Reshaping a nanobody against a Streptomyces PqqD family chaperone

The surface this nanobody covers is a largely nonpolar patch of helices, with a strand running along one side. It belongs to a PqqD family peptide modification chaperone from Streptomyces, and the sequence used may be a single domain of that protein. All structures here are modeled, so read every effect on binding as a prediction, not a measurement.

Target sequence: MLTVAPGVYHADTEQGTAILNTRTGQWLSLAPAATQVWREALRHGSVDGLADRIAVPAGLDPAATQAAVARCVAALLEHGVLIDVARPVARRRRRWWR

Starting nanobody: QVQLVESGGGVVQPGRSLRLSCAASGSILFIDIMGWYRQAPGKQRELVASIRTYNGRTNYADSVKGRFTISRDNSKNTMYLQMNSLKPEDTAVYYCYAREQLLSREGGSEYYDYWGQGTQVTVSS

The predicted pose of the binder on its target:
């Protein structure tokens, strides 16, 4: 489940999103498309299905759009402004995974 | 990743017009600038015109202001350069350019540049 990292704050801007990571002192600026990814992650805890919702109406290649969304999520994780926390489902022992 | 395909170059007389096209395909979601660069023999590649994909703001080299117009057709993911009042000094290979930027930060930004193969424009008598 994707969520905002501790000590990270964000605000809407004219061009997208401004993000302050108070743990590193870093400011990030997200353009509109990256803002879509950011908002989806925060609202739903995932970006599942976002690429298709963008690509189909815009006539973009869905697979290429999925790769682009994945790269954006990876970048947000690498900068420490998103984190991936454990899901609220029960854990299973490894031998009984389906 | 991103493919850029140019068309529309050629040989024309001074004072005439050409229209260049650049079709973009692939993973173009985060392309934030598209533009045209040109390179004459023995010179460095220089910006001619650019357009920001999210808001349509344009920028032009001083040498082409008032003569060249950049535009986009978002429905076709295609960018155009209308070149009017062409001069011999406009002779160059023209390259379609796209920049991918996921985010920017103070102290540095990560960009990915994509280039077309270029199309020759020759302005001569």

Numbering runs sequentially along each chain and follows no antibody scheme. At the start, the binder's CDR1 lies against the target's helices, CDR2 meets target Ala31 to Ala33, and CDR3 reaches both the strand and the helix bearing Arg71. Every replacement is in the binder. Each variant is made from, and compared with, the best design so far, called the template.

Can you tell whether Phe30Tyr with Leu102Val affects binding?

Result: It seems to, and predicted binding weakens greatly. In the template, Phe30 of CDR1 rests among target Ala33, Ala34, Val37, Ala68 and Cys72, and Leu102 of CDR3 also meets Cys72. The variant cannot be placed reliably on the target. A tyrosine hydroxyl may be unwelcome in such nonpolar surroundings, but this pair does not separate the two effects.

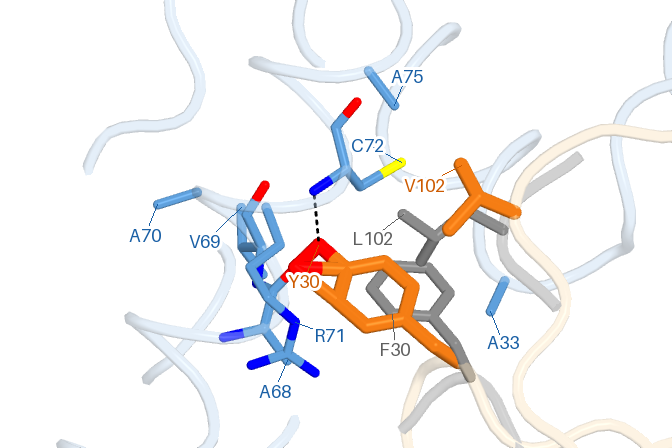
Phe30Tyr and Leu102Val near target Ala33, Ala68 and Cys72, with old side chains gray, new ones orange and target residues blue. Only one of the repeated predictions is pictured each time, with dashes for its possible hydrogen bonds; the text counts only contacts that most of the models share.

Which word fits the Glu106Gly variant's binding, stronger or weaker?

Result: Neither; it is predicted to be about equal. Glu106 in CDR3 only grazes target Trp27, whereas glycine forms a backbone hydrogen bond with it. The glutamate side chain appears dispensable, and the new bond brings no net benefit.

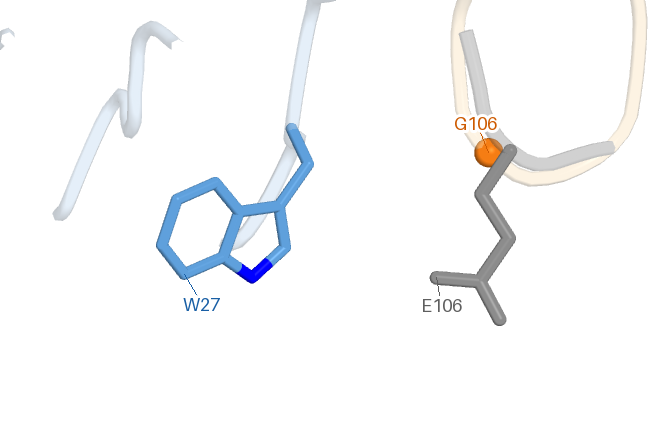
Glu106Gly beside target Trp27.

How do Phe30Ala and Glu100Ser together change affinity?

Result: They probably lower it sharply. Alanine removes the ring that fills the nonpolar site, and serine cannot keep the salt bridge from Glu100 in CDR3 to target Arg71. No dependable bound arrangement emerges, and either loss could be responsible.

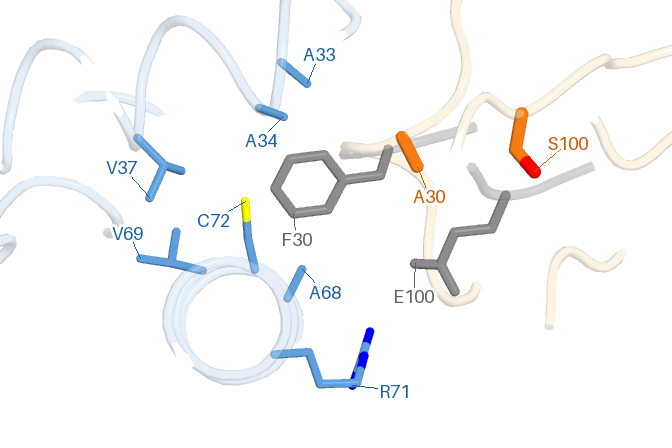
Phe30Ala and Glu100Ser with target Ala33, Val37, Arg71 and Cys72.

Gain, loss or no change from Leu29Asn with Leu103Thr?

Result: A large predicted loss. Leu29 in CDR1 sits against target Ala33 and Ile54, and Leu103 in CDR3 against target Leu28, Leu30 and His79. With both made polar, the model finds no convincing fit. Weakening hydrophobic packing in two loops at once is a plausible cause.

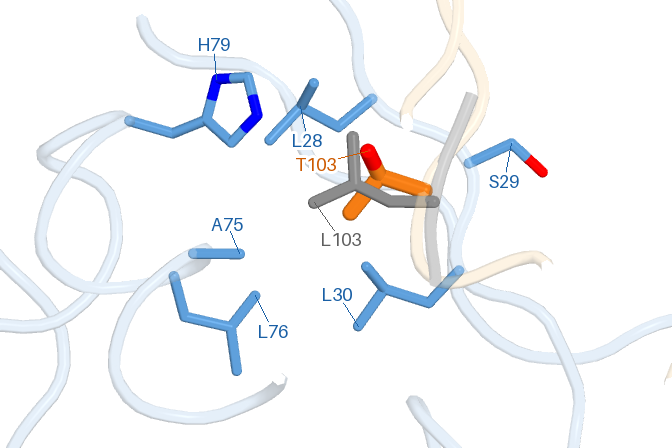
Leu103Thr near target Leu28, Leu30 and His79.

Does Phe30Ile with Leu102Gln strengthen binding?

Result: No, modeled binding gets much weaker. The binder settles in a different orientation. Ile30 keeps most of phenylalanine's neighbors but misses target Val37, while Gln102 leaves target Cys72 and only brushes target Leu60. The branched side chain, the polar amide or both may disturb the original fit.

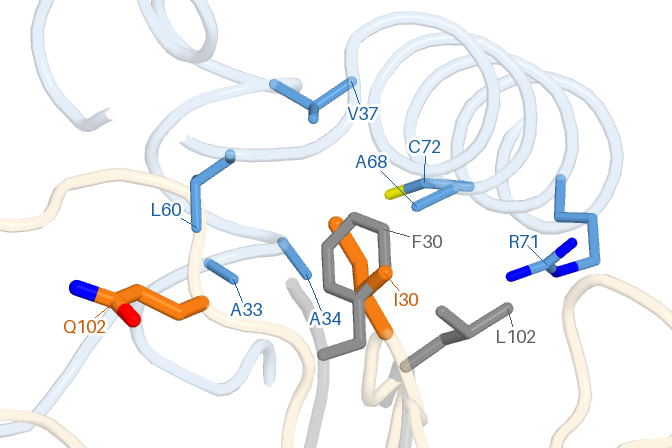
Phe30Ile and Leu102Gln with target Val37, Leu60, Ala68 and Cys72.

Is there any sign that Gly26Tyr affects binding?

Result: There is; predicted binding weakens. Like glycine, the tyrosine hardly reaches target Ala64. Binder Ser27 and Phe30 pick up target Thr65 and Val69, respectively, and binder Leu102 gains a backbone hydrogen bond to target Ala31, but binder Ile28 loses target Leu60. The bulky residue may shift CDR1 while offering little packing of its own.

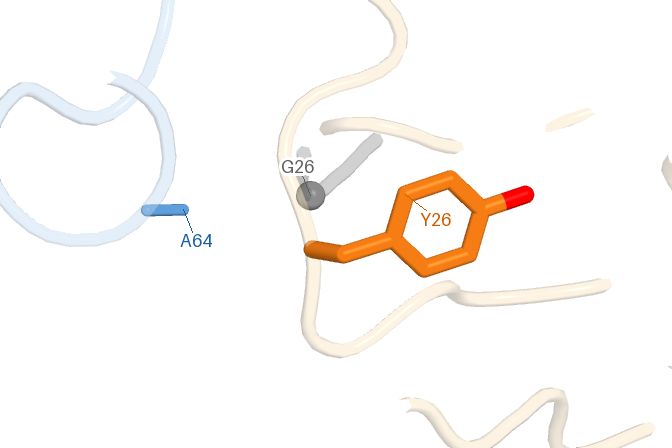
Gly26Tyr beside target Ala64.

Stronger or weaker: which describes binding with Phe30Met?

Result: Weaker, by prediction. Methionine retains target Ala33, Ala68 and Cys72 but gives up Ala34 and Val37. Its flexible chain may suit the site less well than a flat ring. New hydrogen bonds, from binder Ser27 to target Thr65 and between the backbones of binder Leu102 and target Ala31, do not make up the difference.

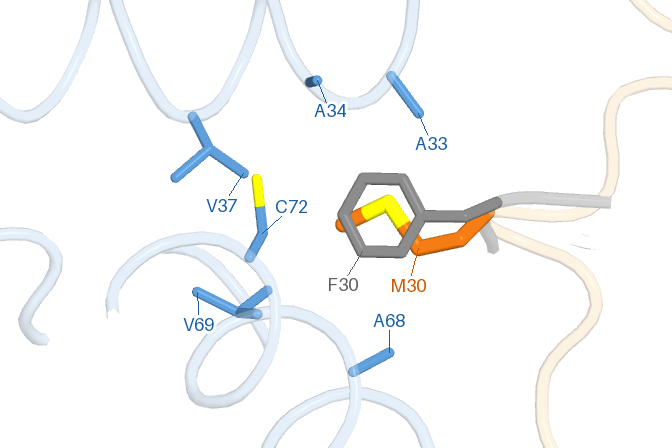
Phe30Met among target Ala33, Ala34, Val37, Ala68 and Cys72.

What does Tyr54Lys do to affinity?

Result: It probably leaves it about unchanged. Tyr54 in CDR2 covers target Ala31, Pro32 and Ala33, whereas lysine holds no lasting contact. The same Ser27 and Leu102 hydrogen bonds appear and might compensate. The tyrosine's packing does not seem essential.

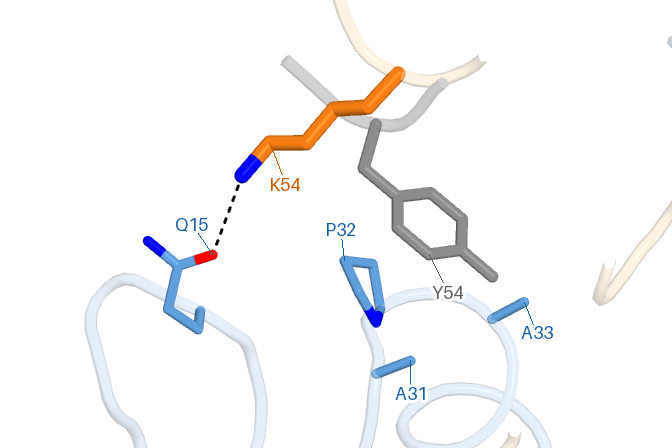
Tyr54Lys near target Gln15, Ala31, Pro32 and Ala33.

Is Phe30Ile with Ser104Ala a gain, a loss or no change?

Result: A heavy loss is predicted, and the binder's placement becomes uncertain. Ser104 in CDR3 pairs with target Ser29 through its backbone, which alanine could in principle also do. Both variants containing Ile30 fare badly, which casts suspicion on the isoleucine, though it is never tested alone.

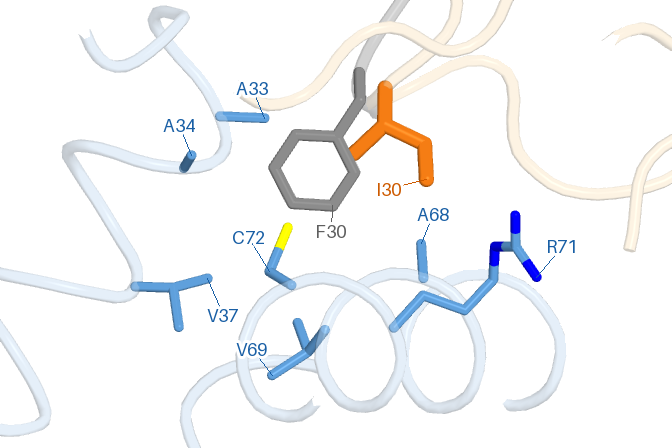
Phe30Ile among target Ala33, Ala34, Val37, Ala68 and Cys72.

Does Phe30Leu with Tyr54Asp make binding tighter?

Result: No, computed binding stays about the same. Leu30 keeps only target Ala68, and Asp54 only target Pro32. The Ser27 and Leu102 hydrogen bonds return, but they also accompany the less favorable Phe30Met, so contacts do not explain this tolerance. A ring at position 30 is apparently not an absolute requirement.

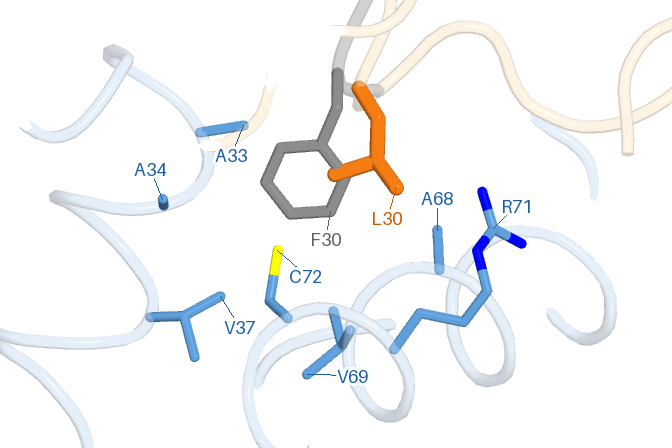
Phe30Leu among target Ala33, Val37, Ala68 and Cys72.

Can you say whether Ser27Glu with Leu29Glu affects binding?

Result: It appears to, with a steep fall in predicted binding. In the template, Ser27 of CDR1 touches target Ala64, and Leu29 lies against target Ala33 and Ile54. The variant yields no trustworthy complex. Burying a charge in leucine's place would be costly, although neither glutamate is tested separately.

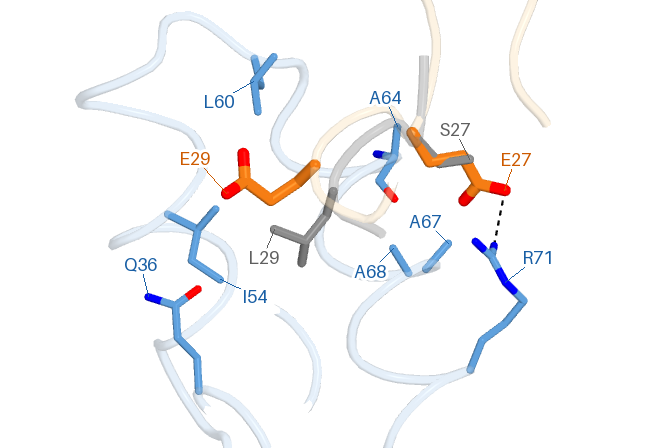
Ser27Glu and Leu29Glu near target Ile54, Leu60, Ala64 and Arg71.

Would you call the Tyr54Trp variant's binding stronger or weaker?

Result: Stronger, in the model. Tryptophan keeps target Ala31 and Pro32 and trades Ala33 for Gln15. Elsewhere, binder Glu106 forms the backbone hydrogen bond to target Trp27, and binder Leu103 loses target Leu30. The broader ring may cover this edge of the site better, even though the position tolerates having little contact. This variant becomes the template.

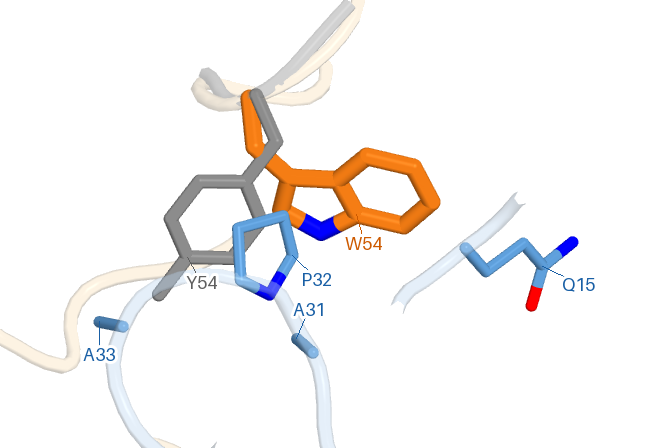
Tyr54Trp with target Gln15, Ala31, Pro32 and Ala33.

How does Glu100Asp change affinity?

Result: It probably raises it. Both acids form a salt bridge with target Arg71, but aspartate is shorter by one carbon. Binder Leu102 gains packing against target Cys72, and binder Leu103 recovers target Leu30, suggesting that the shorter link lets CDR3 seat more snugly. Asp100 joins Trp54 in the template.

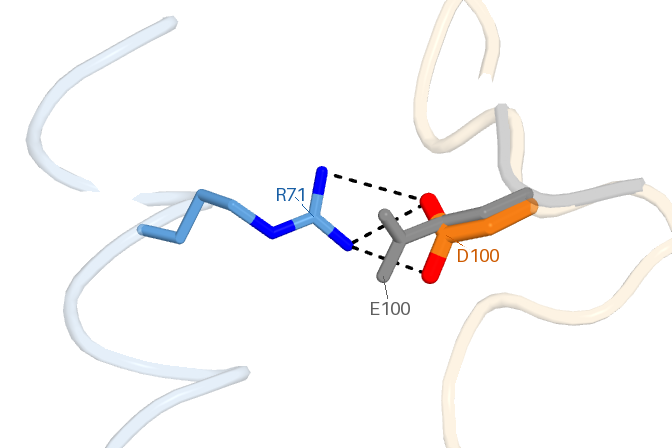
Glu100Asp beside target Arg71.

Gain, loss or no change from Phe30Pro?

Result: A severe predicted loss. Phe30 here contacts target Ala33, Ala34, Ala68 and Cys72, and with proline no credible bound position is found. Proline has little reach, lacks a backbone NH and restricts the chain, so it may both empty the site and distort CDR1.

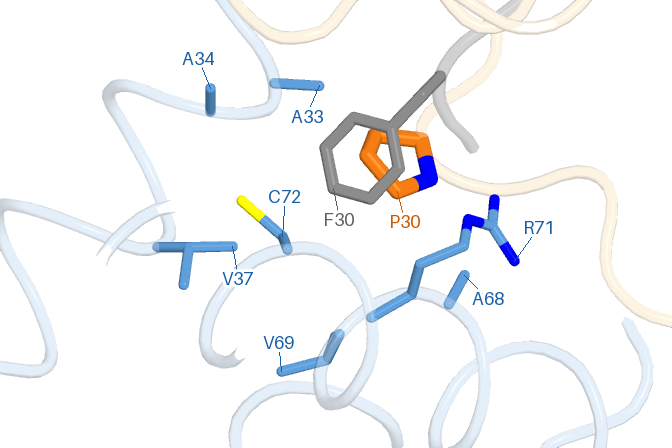
Phe30Pro among target Ala33, Ala34, Ala68 and Cys72.

Does Ser27Asp with Leu102Val strengthen binding?

Result: Yes, it is predicted to. Ser27, by now hydrogen-bonded to the backbone of target Ala64, gives way to an aspartate that lies against target Ala68 and forms a salt bridge with target Arg71. Val102 keeps target Cys72 but drops leucine's contacts with Arg71 and Ala75. The added charge pairing is an attractive explanation, though the replacements are not separated. Valine is tolerated here, which points toward Tyr30 as the problem in the earliest variant, albeit on a different template. Both replacements are carried forward.

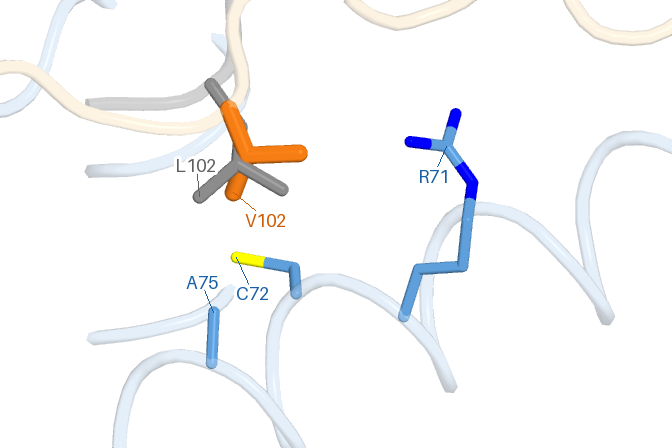
Leu102Val near target Arg71, Cys72 and Ala75.

Can you tell whether Trp54Met with Arg105Asn affects binding?

Result: It seems to, and predicted binding weakens. Met54 retains target Gln15 and Pro32 but loses Ala31. In CDR3, Asn105 keeps target Leu28 but lacks arginine's contact with target Gln26. Both smaller side chains cover less surface, and either may contribute to the decline. The template stands.

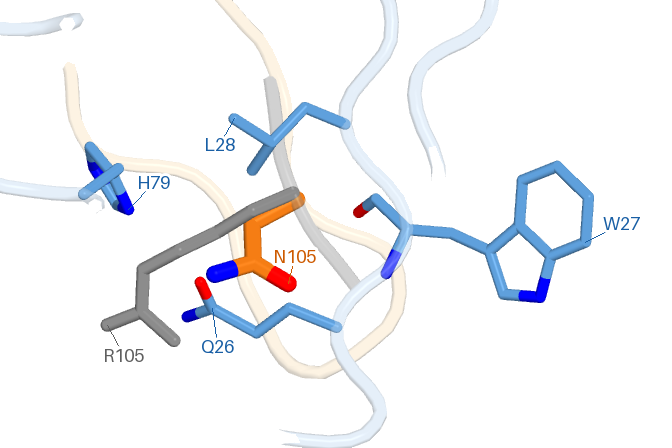
Arg105Asn near target Gln26, Trp27, Leu28 and His79.

The best design overall carries Ser27Asp, Tyr54Trp, Glu100Asp and Leu102Val. It is predicted to bind far better than the starting nanobody, and its interface is modeled with confidence.

Final nanobody: QVQLVESGGGVVQPGRSLRLSCAASGDILFIDIMGWYRQAPGKQRELVASIRTWNGRTNYADSVKGRFTISRDNSKNTMYLQMNSLKPEDTAVYYCYARDQVLSREGGSEYYDYWGQGTQVTVSS

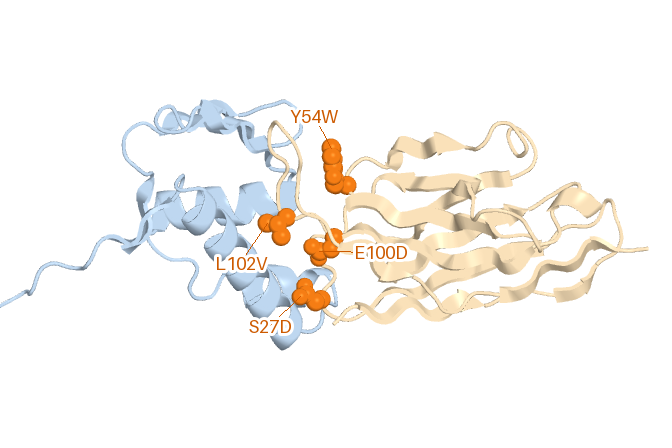
The whole final complex, with the target pale blue, the binder pale orange and side chains that differ from the start as orange spheres.

What does this target want from a binder?

The predictions favor a hydrophobic core. Binder Phe30 fills the site formed by target Ala33, Ala34, Ala68 and Cys72, supported by binder Ile28 on target Leu60 and binder Leu29 on target Ile54. In CDR3, nonpolar Val102 meets target Cys72, and Leu103 meets target Leu28 and His79.

Around that core, they favor short acids at binder positions 27 and 100, both paired with target Arg71, and a broad tryptophan at 54 over target Gln15, Ala31 and Pro32. Binder positions 104 and 106 hold target Ser29 and Trp27 through backbone hydrogen bonds, with binder Arg105 lying along target Gln26 and Leu28.

They argue against proline or methionine at binder position 30 and tyrosine at 26. On the weaker evidence of paired replacements, they also discourage tyrosine, alanine or isoleucine at 30, and polar or charged side chains at 29, 102 and 103.